The target is a structural phage protein, or possibly one domain of it. Its binding site is formed mostly by helices and loops, with a nonpolar patch bordered by charged side chains, many of them arginines.

Target sequence: MWDSLRPVIRSLDPVRVENPIVPGTPDVNYNQGWIELKFAERWPPRGGPLRVDHFTRQQRTWLTRRRKAGGRAFLLLKVGAIEWLLFDGAVAAAMLGRVPRERLYEVCAARWTRLPRTEEICKCLLY

Starting design, a 63-residue minibinder: QNPFEGYSIEDVVDNLDDAAQGAAGYSPRVRRAMLLVLDIVEPHVTDPGDLRRLAEARRLLSQ

Computed backbone of the complex, before any changes:
């Protein structure tokens, strides 16, 4: 995910955060905010909630509190090979890993069935 | 089906309650997204105290 995202948002000076001391710190920092990265191999074949590994309470709290403070925080989800969903951080903190596909489509800020273009995702990341 | 089966609905309510405290600083797009989340969550909440928390969250996000 990071290797595909970095060139697309390069103009926002993205940095991969590795080994953070503060619990719940998102994977990516850019000039204007933060992005948590999550991957799911596929949608559940029988429906039901999309389970997302390693989306912790600390990560949910971090995203919610950053948005509460007026900062920008997002979660970028990749499902399978081609599907990308962007969520506002507080929305993802409440819903991701807890609801099925159709509900995630309803609440996402943007969705793509290919790698998003720079102008498409940067527009979202600046709001 | 309850989309929250296997998860603590109280944790979802806690997240929404906390997020709503920042409502004054949210853009219209974030407010609309949070109100959609409330619409999805509210039918699955049965505890009267939690319902009051969701009503207050909706009030804050609607201003």
């Amino acid at each position: 995910m990071w290797d595909s995202l970095r060139p697309v948002i390069r103009s926002l000076d993205p940095v991969r955060v590795e080994n953070p001391i503060v619990p719940g710190t998102p994977d990516v920092n850019y000039n204007q905010g933060w992005i948590e990265l999550k991957f799911a191999e596929r949608w559940p074949p029988r429906g039901g909630p999309l389970r997302v590994d390693h989306f912790t309470r600390q990560q949910r709290t971090w995203l919610t509190r950053r948005r509460k403070a007026g900062g920008r925080a997002f979660l970028l989800l990749k499902v399978g090979a081609i599907e990308w969903l962007l969520f506002d951080g507080a929305v993802a903190a409440a819903m991701l890993g807890r609801v099925p596909r159709e509900r995630l489509y309803e609440v996402c800020a943007a969705r793509w069935t290919r790698l998003p273009r720079t102008e498409e995702i940067c527009k979202c990341l600046l709001y | 089906q309850n989309p929250f089966e296997g998860y603590s609905i109280e944790d979802v309510v806690d997240n929404l309650d906390d997020a709503a405290q920042g409502a004054a600083g949210y853009s219209p797009r974030v407010r609309r997204a949070m109100l959609l989340v409330l619409d999805i969550v509210e039918p699955h909440v049965t505890d009267p105290g939690d319902l009051r928390r969701l009503a207050e969250a909706r009030r804050l996000l609607s201003q």

All structures and outcomes here are computed predictions, with no experimental confirmation. Each step alters the parent sequence, meaning the best design so far, and is compared with it.

Does the Y26D substitution tend to improve or spoil binding to the target? It is predicted to spoil it badly. Tyr26, in a binder loop, lies against target Arg67, whereas the aspartate variant cannot be placed reliably on the target. A negative charge might seem a good partner for arginine, but it apparently cannot replace the broad surface of the ring.

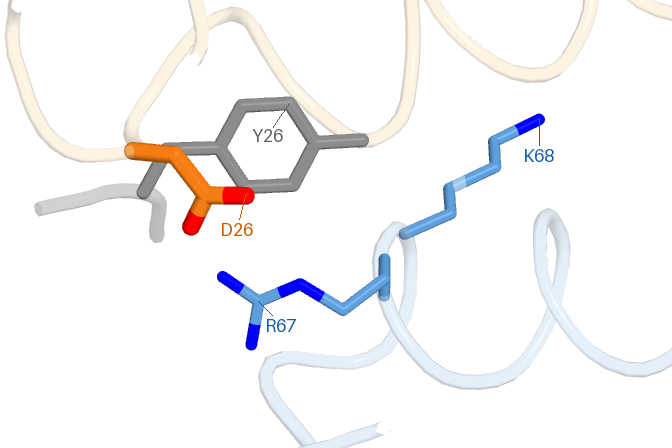
Y26D is shown with the old side chain in gray, the new one in orange, and target Arg67 and Lys68 in blue. These views use one predicted model apiece and draw its polar contacts as dashes; the text follows the consensus of the predictions, so the two can differ.

True or false: with L36Y, the binder no longer binds as well as the parent sequence? True, it is predicted to bind less well. Leu36, on the binder's second helix, makes a nonpolar contact with target Val107. With tyrosine, no dependable arrangement of the complex emerges, perhaps because the larger, stiffer side chain fits poorly there.

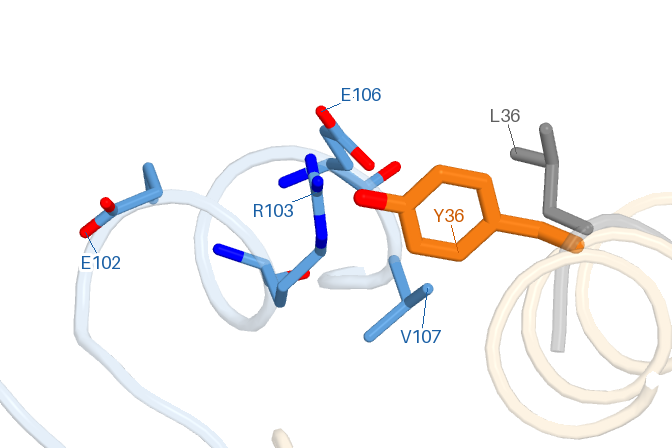
The L36Y variant is laid onto the earlier design's pose, beside target Glu102, Arg103, Glu106 and Val107.

If V37F were the only difference from the parent sequence, would binding remain the same? No, predicted binding would increase greatly. Val37, on the binder's second helix, touches target Met95, while phenylalanine also reaches Ala94, Arg98 and Val99. The ring probably fills space that valine leaves empty.

The binder also shifts, bringing its Tyr26 against target Ala90 and its Val30 and Ala33 against target Val91. Its Leu16 and Ile40 leave target Ala94 and Met95, respectively. V37F is carried forward.

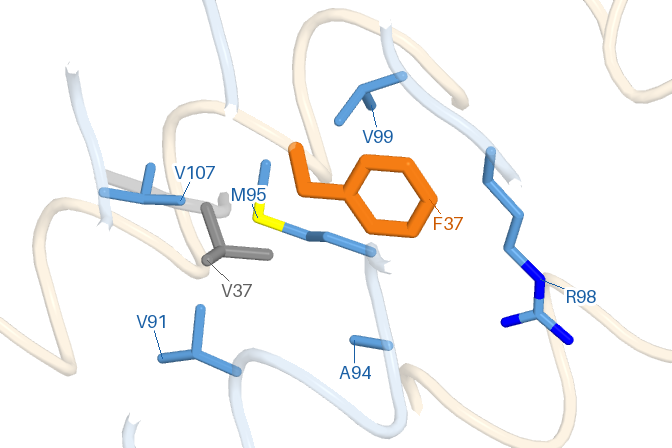
V37F is shown among target Val91, Ala94, Met95, Arg98, Val99 and Val107.

How would you rate A19I: helps, hurts, or neutral? It hurts predicted binding severely. Ala19, on the binder's first helix, only grazes target Thr64, and isoleucine only grazes target Ala94. Binder Ile40 gains contact with target Val99, but binder Asn15 loses its hydrogen bond to target Arg98, and binder Asp18 its salt bridge to target Lys68. The added bulk may push this helix out of position.

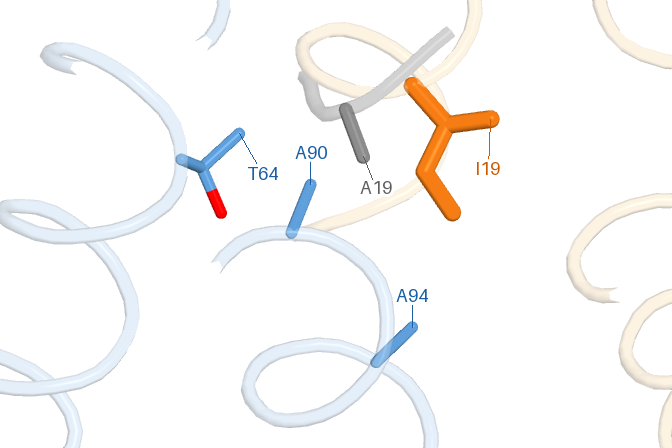
A19I appears with target Thr64, Ala90 and Ala94.

How does Y7M alter the interaction between binder and target? The modelled interaction is greatly diminished. Binder loop residue Tyr7 rests against target Arg60 and Arg98 and hydrogen-bonds to Arg60. Methionine, with neither ring nor hydroxyl, keeps only the Arg98 contact. Binder Asn15 also loses its hydrogen bond to target Arg98, and binder Asp18 leaves target Thr64, so the cost may lie partly in disturbing the first helix.

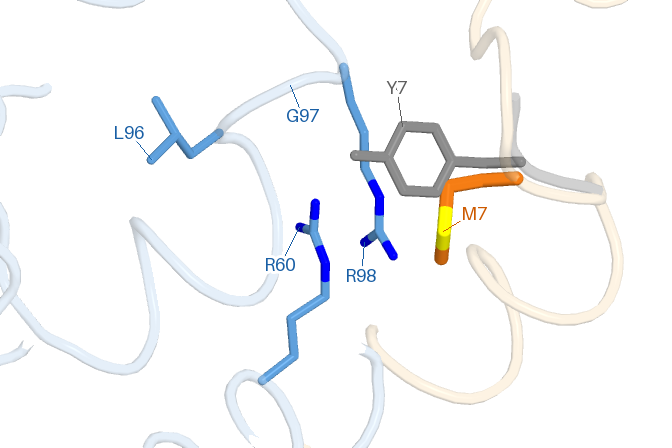
Y7M is drawn beside target Arg60, Leu96, Gly97 and Arg98.

Would you say D11L/V12Q tends to improve or spoil binding? It is expected to spoil it badly. On the binder's first helix, Asp11 forms a salt bridge with target Arg57, and Val12 leans on target Arg98. The variant has no trustworthy position on the target. Removing the charge or making the valine position polar could each be responsible, and this step cannot separate them.

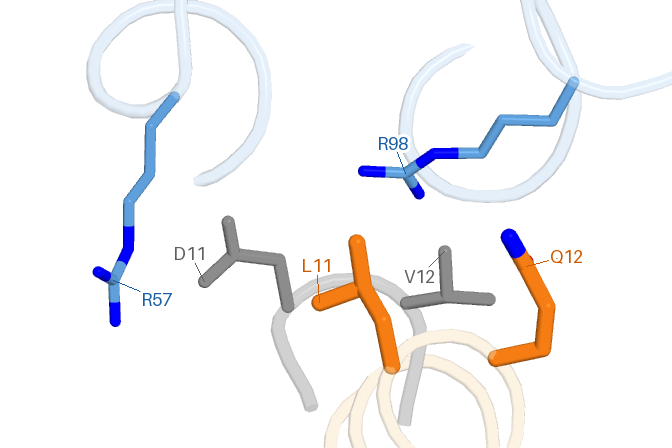
D11L/V12Q is shown with target Arg57 and Arg98.

True or false: V30L leaves the binder holding the target less well than the parent sequence does? True, predicted binding is far weaker. Val30, on the binder's second helix, sits against target Asp88 and Val91, and with leucine the placement of the binder becomes uncertain. Both side chains are nonpolar, which suggests that leucine's extra length or different branching is the problem.

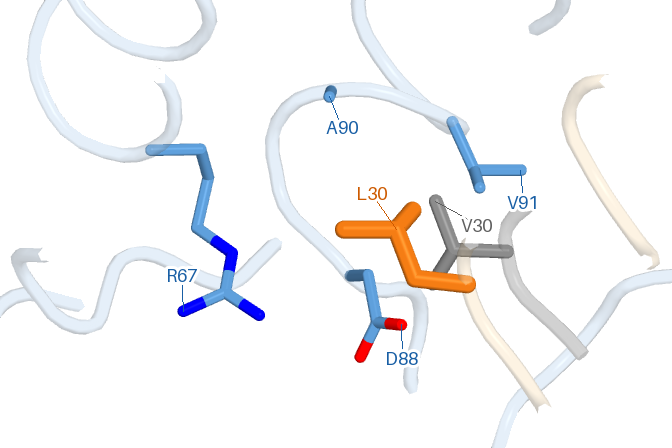
V30L appears alongside target Arg67, Asp88, Ala90 and Val91.

If N15D alone distinguished a variant from the parent sequence, would binding stay the same? No, it is predicted to increase. Asn15, on the binder's first helix, hydrogen-bonds to target Arg98. Aspartate lies against both target Arg57 and Arg98 and forms salt bridges with them. It offers a negative charge in nearly the same shape, which likely suits this basic part of the site. N15D joins the parent sequence.

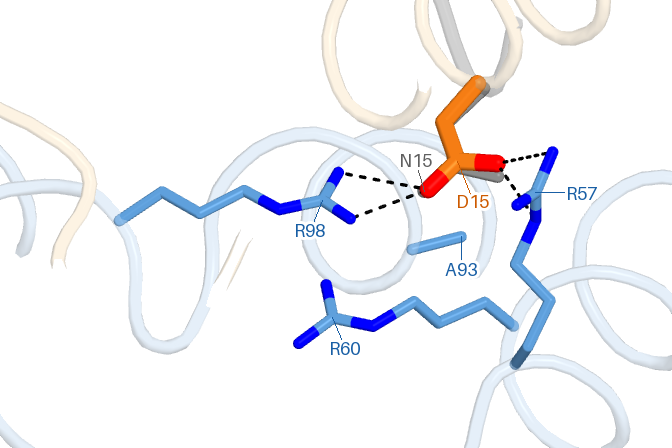
N15D is drawn with target Arg57, Arg60, Ala93 and Arg98.

Does L36A help, hurt, or make no difference? It hurts computed binding. Binder Leu36 now contacts target Glu106 and Val107, whereas alanine scarcely reaches target Arg103 and seems too short to cover this surface. Elsewhere, binder Asp15 gains contact with target Ala93 and Ala94, and binder Asp18 settles against target Lys68. However, binder Tyr26 leaves target Arg67 and Ala90, and binder Val30 leaves target Asp88.

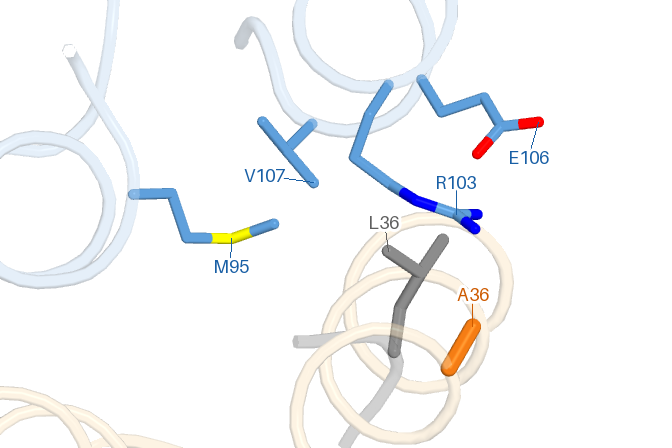
L36A is shown near target Met95, Arg103, Glu106 and Val107.

What does I40E do to the interaction with the target? The predicted interaction is diminished. Ile40, on the binder's second helix, lies against target Arg103, and glutamate trades that packing for a salt bridge. Contacts elsewhere are gained and lost just as with L36A. The new charge pair may not repay the lost packing and the cost of drawing glutamate away from water.

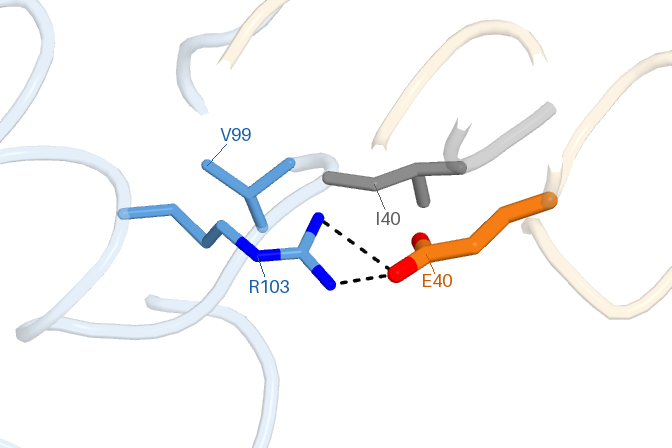
I40E appears with target Val99 and Arg103.

Is D18T/L36R likely to improve or spoil binding? It is predicted to spoil it severely. At binder position 18, in the first helix, threonine keeps the contact with target Thr64 but loses the salt bridge to Lys68. Binder Arg36 gives up leucine's packing on target Glu106 and Val107 for a salt bridge to Glu106, while pressing close to the like charge of target Arg103.

Binder Ala19, Tyr26 and Val30 pick up target Ala90, Val91 and Val107, respectively, as Tyr26 and Val30 lose the same contacts as with L36A. Either substitution could account for the decline.

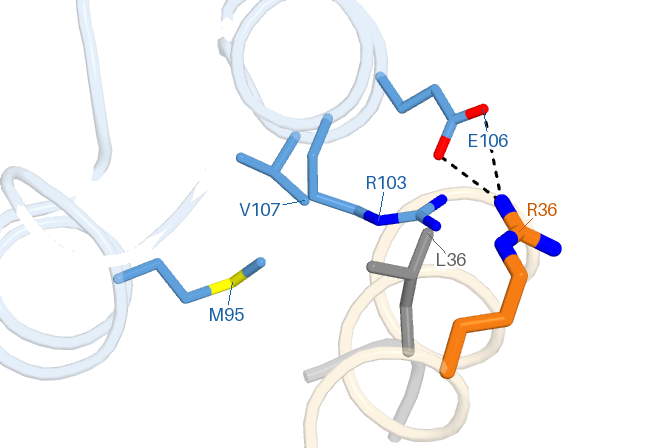
L36R is drawn beside target Met95, Arg103, Glu106 and Val107.

True or false: with E5G/M34L, the binder no longer binds as well as the parent sequence? False; it is now predicted to bind better. Binder loop residue Glu5 has a salt bridge to target Arg51, while glycine only brushes target Pro49, Arg51 and Gly97. On the binder's second helix, Met34 touches target Ala90, Val91 and Ala94, and leucine retains only Val91. These reduced contacts do not explain the gain, and neither substitution can be credited alone. Both are carried forward.

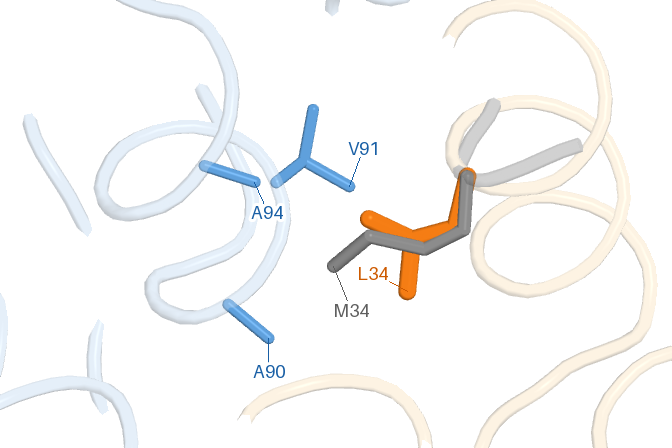
M34L is shown with target Ala90, Val91 and Ala94.

If Q21D were the only change to the parent sequence, would binding remain the same? Yes, predicted binding would be about the same. Glutamine and aspartate alike make only glancing contact with target Lys68 from the binder's first helix, so the added charge probably contributes little. The parent sequence keeps Gln21.

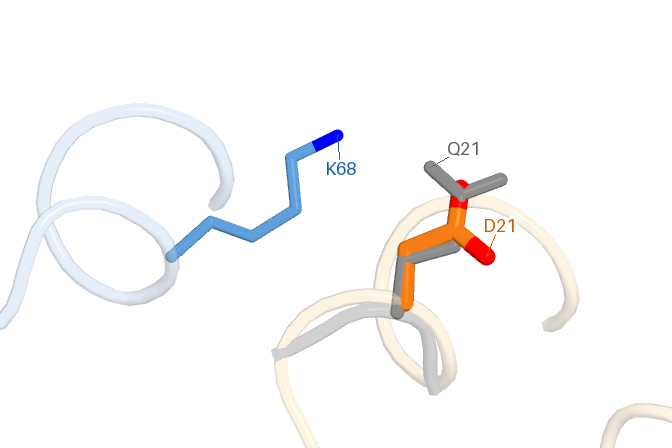
Q21D appears beside target Lys68.

How does F4I/Y26R rate: helpful, harmful, or neutral? It is very harmful to modelled binding. In the binder's opening loop, isoleucine contacts target Arg98 as Phe4 does. Binder Tyr26 lies against target Arg67 and Ala90; arginine keeps the Arg67 contact and adds a salt bridge to target Asp88, but puts positive charges side by side.

Binder Asp14 and Asp15 gain contacts with target Arg57, and binder Ala19 with target Ala90. Meanwhile, binder Asp18 loses target Thr64 and Lys68, and binder Val30 loses target Val91. Given Y26D, the missing tyrosine ring is a plausible cause, although F4I may contribute.

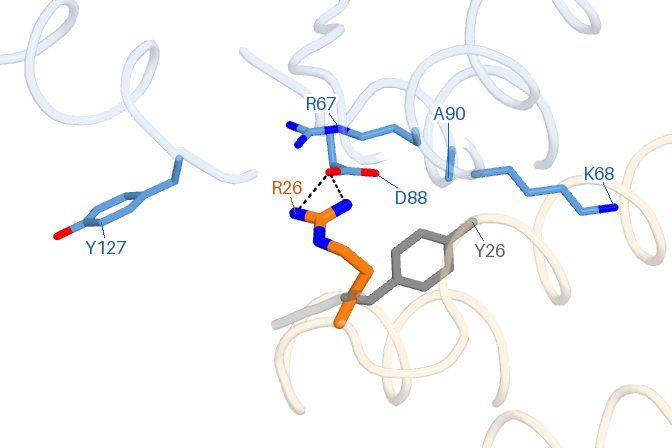
Y26R is drawn among target Arg67, Lys68, Asp88, Ala90 and Tyr127.

How does Y7A change the interaction between binder and target? It leaves the predicted interaction essentially unaltered. Alanine still touches target Arg98 but lacks the tyrosine's contacts with target Gly97 and Arg60, including the hydrogen bond. Binder Asp15 also loses its packing against target Arg98. The contacts do not explain why alanine is tolerated when methionine is not, though the parent sequence differs between those steps. Binder Tyr7 stays.

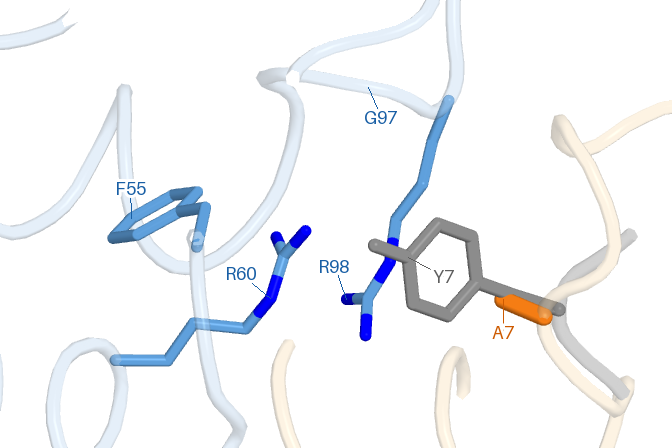
Y7A is shown with target Phe55, Arg60, Gly97 and Arg98.

Does P28A tend to improve binding or to spoil it? It seems to do neither in the prediction. Neither proline nor alanine makes lasting contact with the target from this position early in the binder's second helix. Neighbouring Arg29 gains contact with target Ala109, without evident benefit, and the substitution is not kept.

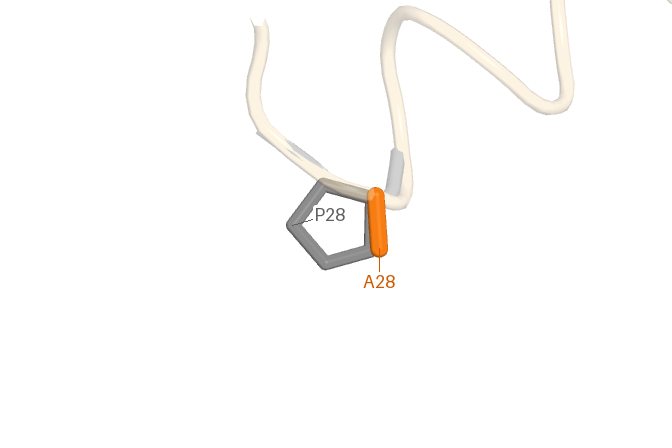
P28A is shown with no target residue close enough to be drawn.

True or false: with F37W, binding falls below that of the parent sequence? False; it is predicted to bind about as well. Binder Trp37 covers target Ala94, Met95, Arg98 and Val99 as phenylalanine does, and adds a hydrogen bond to the Ala94 backbone. The shared aromatic packing appears to matter more than that bond. The parent sequence retains Phe37.

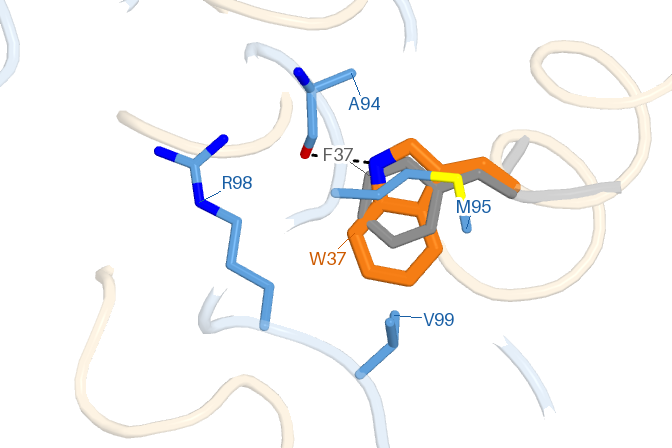
F37W appears among target Ala94, Met95, Arg98 and Val99.

The best design overall carries E5G/N15D/M34L/V37F. It ranks far above the starting design in predicted binding, and its interface is modelled with confidence.

Final sequence: QNPFGGYSIEDVVDDLDDAAQGAAGYSPRVRRALLLFLDIVEPHVTDPGDLRRLAEARRLLSQ

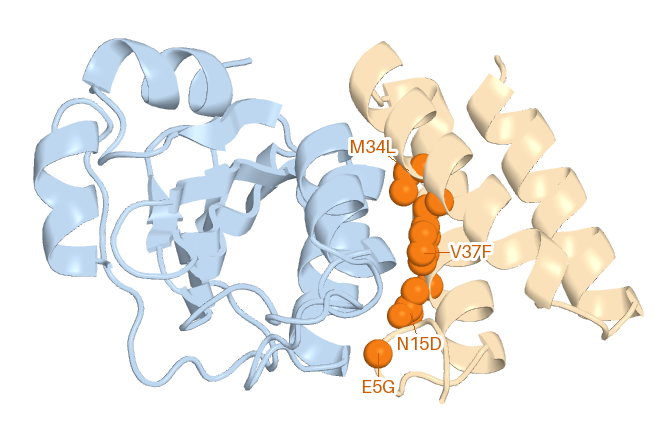
The whole final complex shows the target in pale blue and the binder in pale orange, with E5G/N15D/M34L/V37F marked by orange spheres.

Against this target, the predictions favor a nonpolar helix face flanked by well-placed acidic residues. Binder position 37 calls for an aromatic side chain, phenylalanine or tryptophan, over target Ala94, Met95, Arg98 and Val99. Around it, they favor binder Val30 against target Asp88 and Val91, binder Leu36 against target Glu106 and Val107, binder Ile40 against target Arg103, and binder Tyr26 against target Arg67 and Ala90. On the first helix, they favor binder Asp15 paired with target Arg57 and Arg98. The pairing of binder Asp18 with target Lys68 also looks useful, though it is never tested alone, and binder Gly5 and Leu34 are supported only together.

The predictions tolerate aspartate at binder position 21 and alanine at 28, while position 7 accepts alanine in one parent sequence and rejects methionine in another. They argue against added bulk at binder positions 19 and 30, against a much smaller or larger side chain at 36, and against trading packing for charge at 26 or 40, even with an opposite charge nearby on the target.